Mutating a nanobody against bacterial holo-[acyl-carrier-protein] synthase

The nanobody covered a mostly helical surface of bacterial holo-[acyl-carrier-protein] synthase, where acidic side chains lay beside exposed nonpolar ones and a short stretch of loop. All the structures and binding effects described here came from a predictive model, and none was measured in the laboratory.

Target sequence: MISGHVIGLGCDLCDIARVRGVWERQGDRFLEYTFTPGERAYCLGMRDPVPFLAARFAAKEAVAKAFGTGIGAELGWKSIEVYHGERGEPLVRLDTQGLALLAARGAKGVLLTLSHTDAMAMAVAALVMDPRNQSLV

Starting nanobody sequence: QVQLQESGGGLVQPGGSLRLSCAASGSIFSKYSMGWYRQPPGKQREWVATIFTSGSAIYADSVKGRFAISRDNAKNTVYLQMNDLKPEDTAVYYCNARRRSAQSWGQGTQVTVSS

Residues are numbered sequentially along each chain, not by an antibody scheme. In the starting model, F52 of the binder's CDR2 loop lay against target D28, E32, R40 and L44, and I58 against target P37, R40 and A41. Binder T53 hydrogen-bonded to target D28, and binder S54 and S56 to target E32. The CDR3 loop reached target W23 and E24, while framework residues Y37 and W47 met the area around target L44. All mutations were in the binder, and each mutant was compared with the parent, the best design up to that point.

1. M34N was expected to give a stronger binder. Neither the methionine nor the asparagine at this CDR1 position touched the target steadily, so the contacts did not explain the gain. Position 34 usually faces into the nanobody fold, and an indirect effect on the loops was possible. This mutant became the parent.

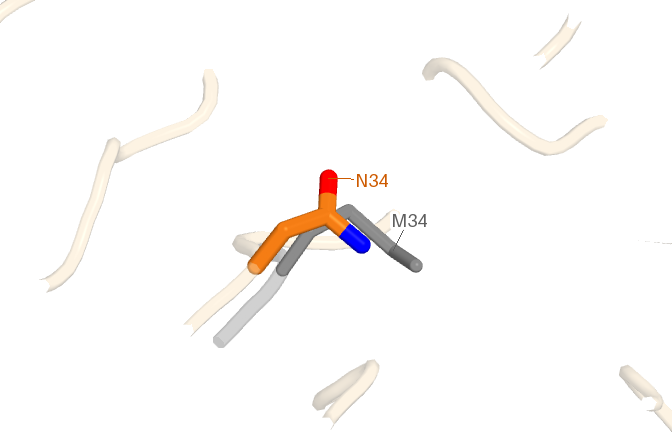
M34N, with no target residue near enough to draw; close-ups show the old side chain in gray, the new one in orange and target residues in blue. Each close-up shows one of several predicted models, with close polar atoms joined by dashes; the text counts only contacts that most of the models share.

2. S33N/F52V/I58L was strongly disfavored by the calculation, which could not place it reliably on the target. In the parent, S33 of CDR1 only grazed target D28, but F52 and I58 together covered the patch around target P37, R40, A41 and L44. Valine is much shorter than phenylalanine, and leucine branches differently from isoleucine, so the fit may have suffered at both sites. No single mutation could be blamed.

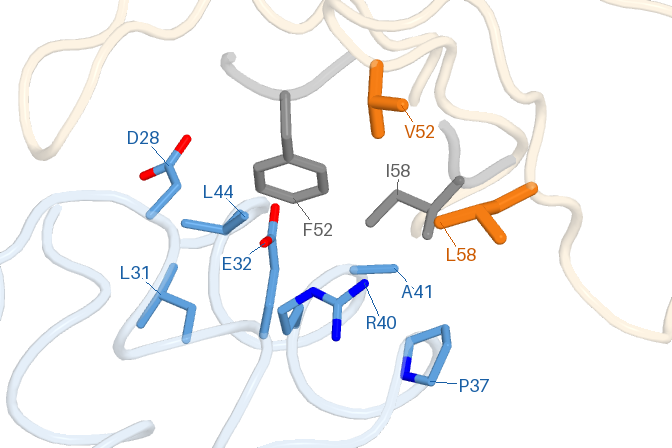
F52V and I58L beside target D28, E32, P37, R40, A41 and L44.

3. S54D was expected to bind much more weakly, and no dependable binding mode emerged. The serine in CDR2 had hydrogen-bonded to target E32. Aspartate replaced a hydrogen-bond donor with a negative charge, which probably repelled the glutamate as long as the loop sat in this position.

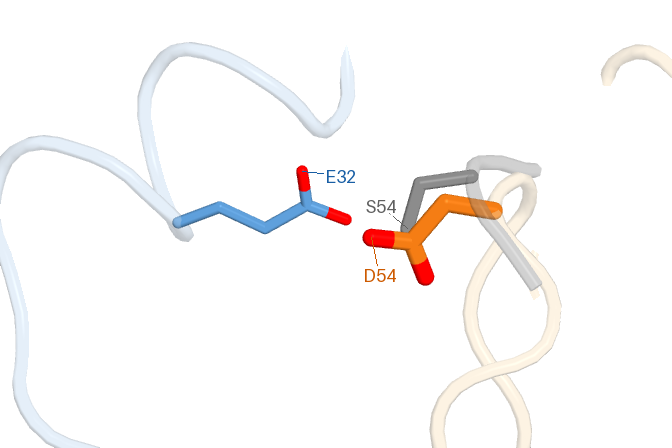
S54D beside target E32.

4. The calculation also went heavily against F52L/S54D, leaving its placement uncertain. Besides giving up the serine's bond to target E32, this mutant lost the ring that had spanned target D28, E32, R40 and L44. The smaller leucine did not rescue the aspartate in this parent.

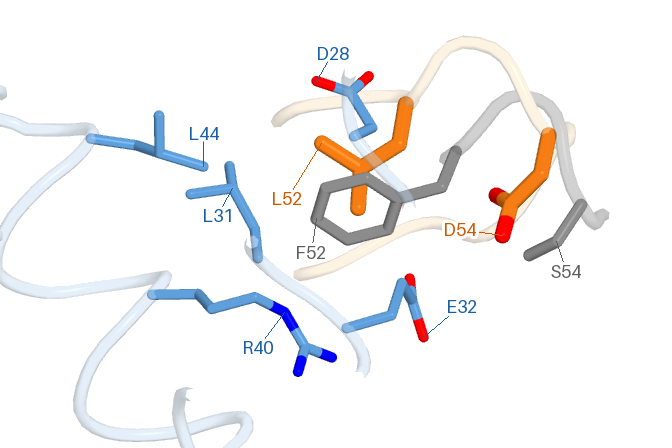
F52L and S54D with target D28, L31, E32, R40 and L44.

5. R100K/A102E/Q103Y, all in CDR3, was expected to be a weaker binder. R100 had rested on target E24 and hydrogen-bonded to its backbone, whereas lysine hardly reached it. Position 102 made no lasting contact either way, and Y103 traded a faint touch on target R47 for faint ones on W23, L44 and P49. Binder K31 and Y32 gained bonds to the backbone of target R25 and E24, and Y32 met target G27, but this did not compensate. Losing arginine's long, flat hydrogen-bond donor was a plausible cause, though it was not tested alone.

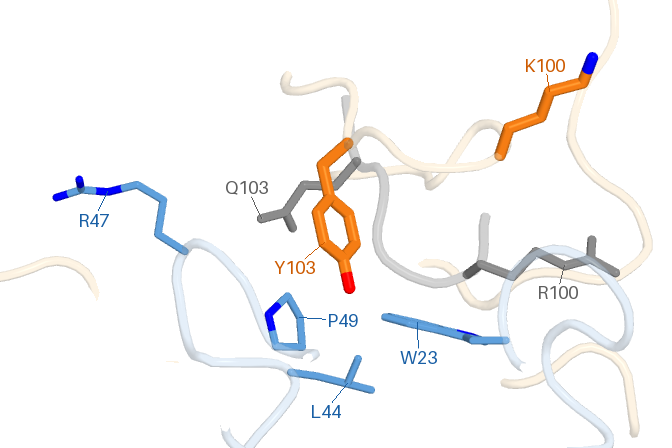
R100K and Q103Y near target W23, L44, R47 and P49, with the old binder laid onto the new pose.

6. I58V/S101T was disfavored by a wide margin. The shorter valine kept contact with target P37 and A41 but no longer reached R40. In CDR3, threonine still touched target W23 and hydrogen-bonded to E24, although a second bond, from the binder's backbone, disappeared. Binder W47 and T50 picked up contacts with target G45 and L44, respectively. Thinner packing at 58 may have mattered, but these modest changes did not fully explain so large a drop.

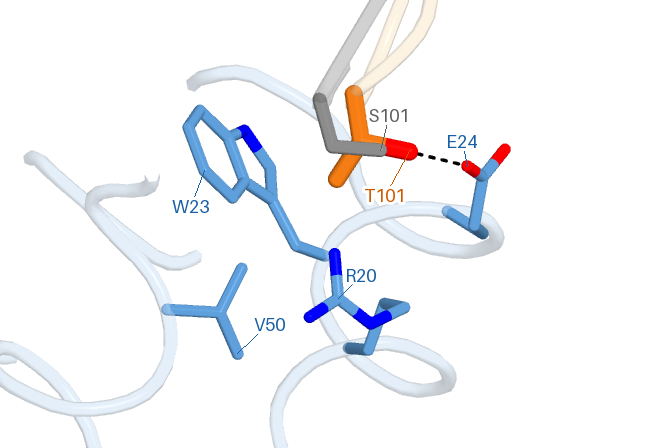
S101T among target R20, W23, E24 and V50.

7. F29S/T53S/S101I was expected to bind about as well as the parent. Position 29 in CDR1 stayed clear of the target, and serine at 53 preserved threonine's hydrogen bonds to target D28. Isoleucine at 101 gave up the bonds to target E24 and instead nestled against R20, W23 and E24. Nonpolar contact apparently could stand in for hydrogen bonding here. With no net gain, the parent was kept.

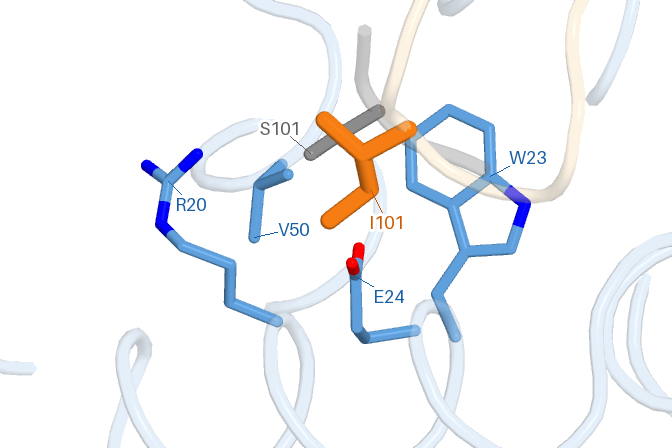
S101I among target R20, W23, E24 and V50.

8. F52L alone was expected to weaken binding greatly, and the model found no convincing way to dock it. This isolated position 52: in this parent, leucine could not replace phenylalanine. The likely reason was that the broad ring was needed to stretch from target D28 and E32 across to R40 and L44.

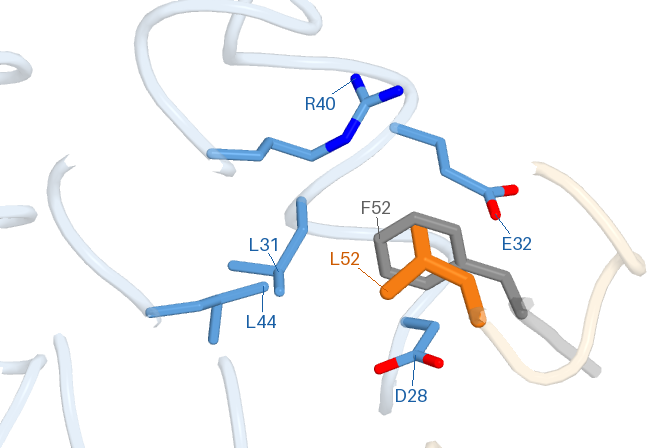
F52L with target D28, L31, E32, R40 and L44.

9. S33V/S54D/A102V was favored by the calculation. The binder shifted on the target, and V33 settled against target L44, a nonpolar pairing in place of serine's faint contact with D28. Neither D54 nor V102 made a steady contact. Binder F52 left target D28, E32 and L44 and moved onto P37, while binder R98 gained hydrogen bonds to the backbone of target M46 and R47. The shift may have eased the repulsion from E32 that seemed to penalize D54 earlier. Valine at 33 was a plausible driver but was not isolated. All three mutations entered the new parent.

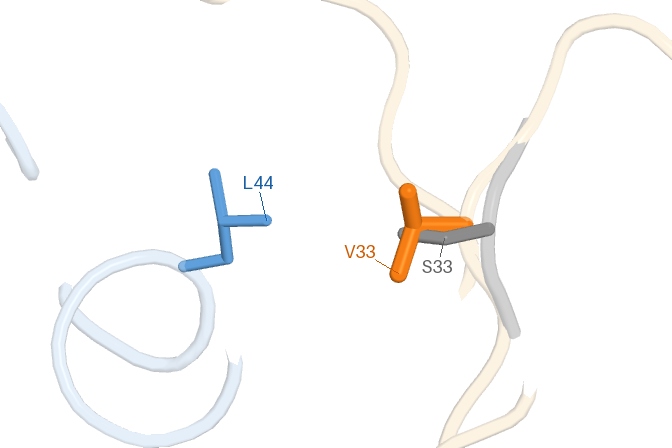
S33V beside target L44, with the old binder laid onto the new pose.

10. V33S/F52Y/T53S was expected to be a far weaker binder, and its position on the target was unresolved. Returning to serine removed the valine that lay on target L44, and tyrosine added a polar hydroxyl to the ring resting on target P37 and R40. Either could have unsettled the new arrangement. T53 had by now only brushed target D28 and E32, so its share was unclear.

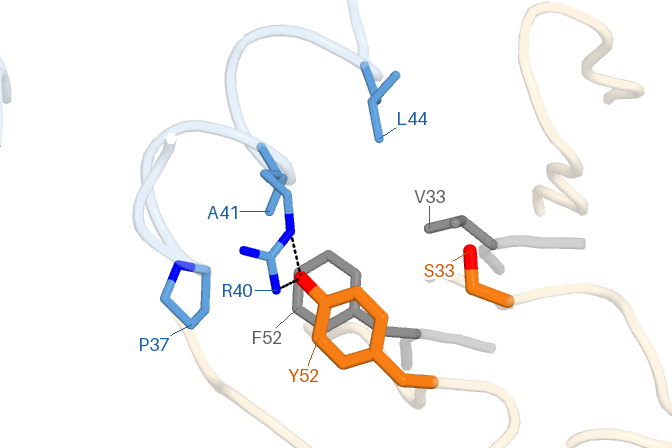
F52Y and V33S near target P37, R40, A41 and L44.

11. F52L/T53S was sharply disfavored, again without a reliable complex. Both CDR2 side chains became smaller, one over target P37 and R40 and the other at the fringe of D28 and E32. Serine at 53 had been tolerated in mutant 7, but that was before the shift. The cost of the two mutations could not be separated.

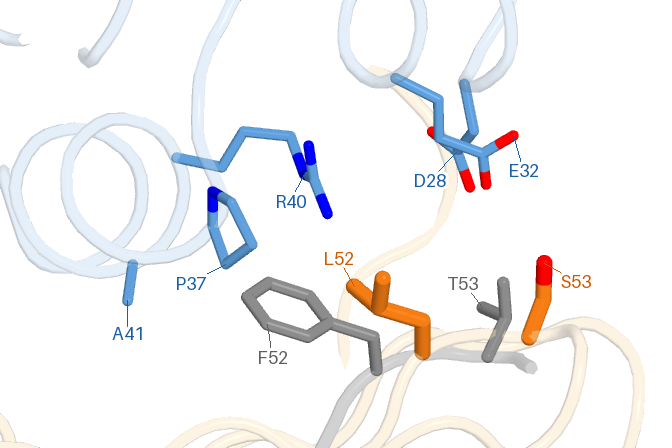
F52L and T53S near target D28, E32, P37, R40 and A41.

12. Much weaker binding was expected for V33L/F52M/R100N, which the model could not seat with any certainty. Leucine added bulk against target L44, flexible methionine replaced the ring on target P37 and R40, and asparagine was probably too short to keep arginine's bond to the backbone of target E24. As in mutant 5, arginine 100 was lost alongside other changes, so its importance remained an inference.

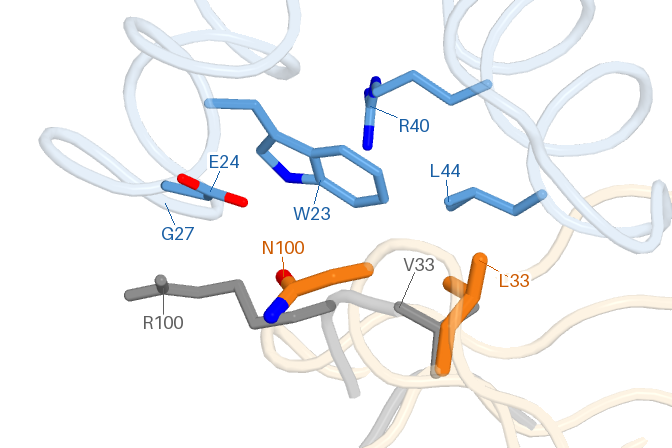
R100N and V33L near target W23, E24, G27, R40 and L44, with the mutant laid onto the parent's pose.

13. The calculation strongly disfavored T53S/D54S and gave no trustworthy pose. T53 had only skimmed target D28 and E32, and D54 had no steady partner, so direct contacts did not account for the loss. The pair may have helped shape the CDR2 turn. Restoring the starting serine at 54 was evidently no safe step in this setting.

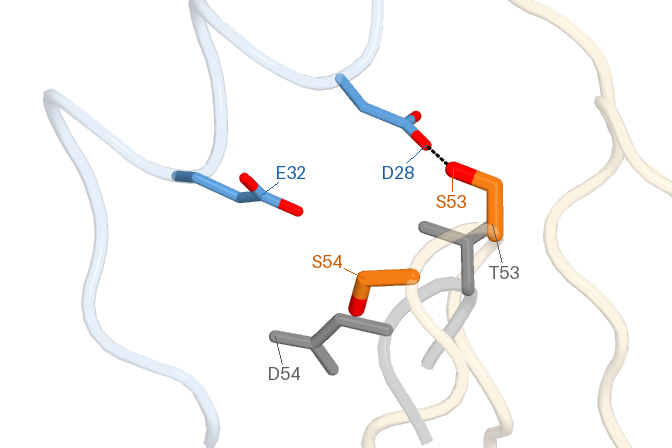
T53S and D54S near target D28 and E32.

14. S101D was expected to be a much weaker binder, with no well-defined placement. The parent's serine made only glancing contact with target W23. In earlier models, however, serine, threonine and isoleucine at 101 had all met target E24, so an added negative charge may have been repelled by this acidic part of the surface.

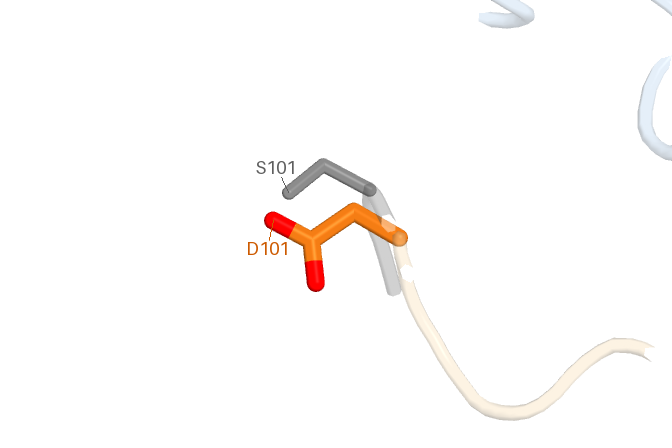
S101D, with no target residue near enough to draw.

15. F52L/A57I came out as a stronger binder in the calculation. Leucine kept the ring's contacts with target P37 and R40, while position 57 in CDR2 remained off the target. Binder D54 now formed a salt bridge with target R40, and binder S56 came to rest on target P37, although V33 loosened from target L44 and W47 from target A41. The same leucine had been disfavored with T53S on this parent, so its neighbors seemed to matter. I57 may have adjusted the loop, but neither mutation was tested alone here. Both were carried into the new parent.

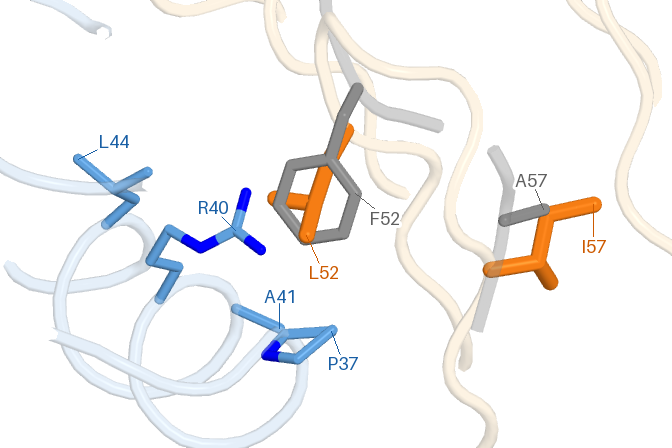
F52L and A57I near target P37, R40, A41 and L44.

16. V33L/I58P/R98L was heavily disfavored, and no credible complex was found. V33 had only lightly touched target L44, but I58 had covered target P37, G38 and A41. R98 had lain against target L44 and P49 while bonding to the backbone of L44, M46 and R47. A leucine side chain cannot donate hydrogen bonds, and proline may have distorted the strand at 58. Either loss could have been enough, and the parent was retained.

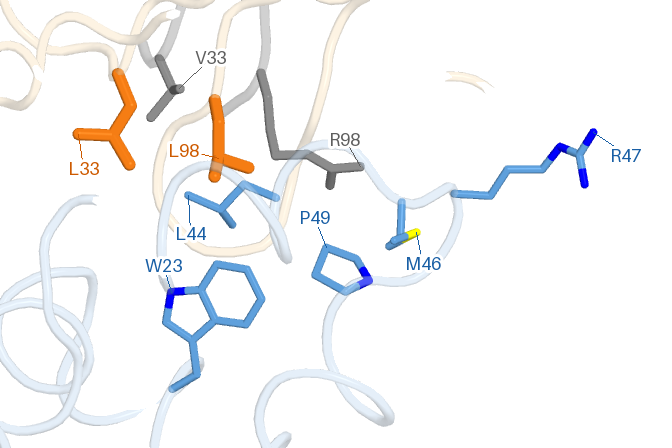
R98L and V33L near target W23, L44, M46, R47 and P49.

The best design overall was mutant 15, which carried S33V/M34N/F52L/S54D/A57I/A102V. It was expected to be a far stronger binder than the starting nanobody, and its interface was modelled with confidence.

Final sequence: QVQLQESGGGLVQPGGSLRLSCAASGSIFSKYVNGWYRQPPGKQREWVATILTDGSIIYADSVKGRFAISRDNAKNTVYLQMNDLKPEDTAVYYCNARRRSVQSWGQGTQVTVSS

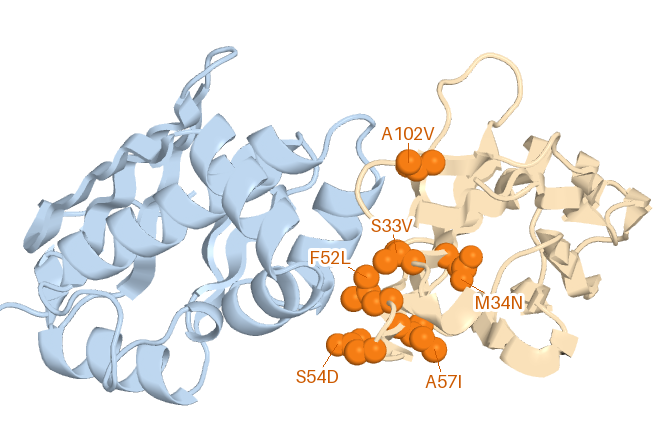
The whole final complex, with the target in pale blue, the binder in pale orange and the side chains that differ from the start as orange spheres.

The predictions favored a binder that covered target P37, G38, R40 and A41 with closely fitting, largely nonpolar side chains: isoleucine at 58 and leucine at 52, helped by T50 and S56. They favored aspartate at 54 where it could pair with target R40, even though target E32 remained close. In CDR3 the favored designs all kept two arginines, R98 finally bonding to the backbone of target L44, M46 and R47, and R100 to that of E24. Asparagine at 34 helped without touching the target.

The calculations argued against an acid at 101, and against combinations that replaced I58 or either arginine, or that changed V33 or T53 after the shift. They also warned against judging a mutation apart from its parent: F52L and S54D were each strongly disfavored alone, yet both belonged to the design with the best predicted binding.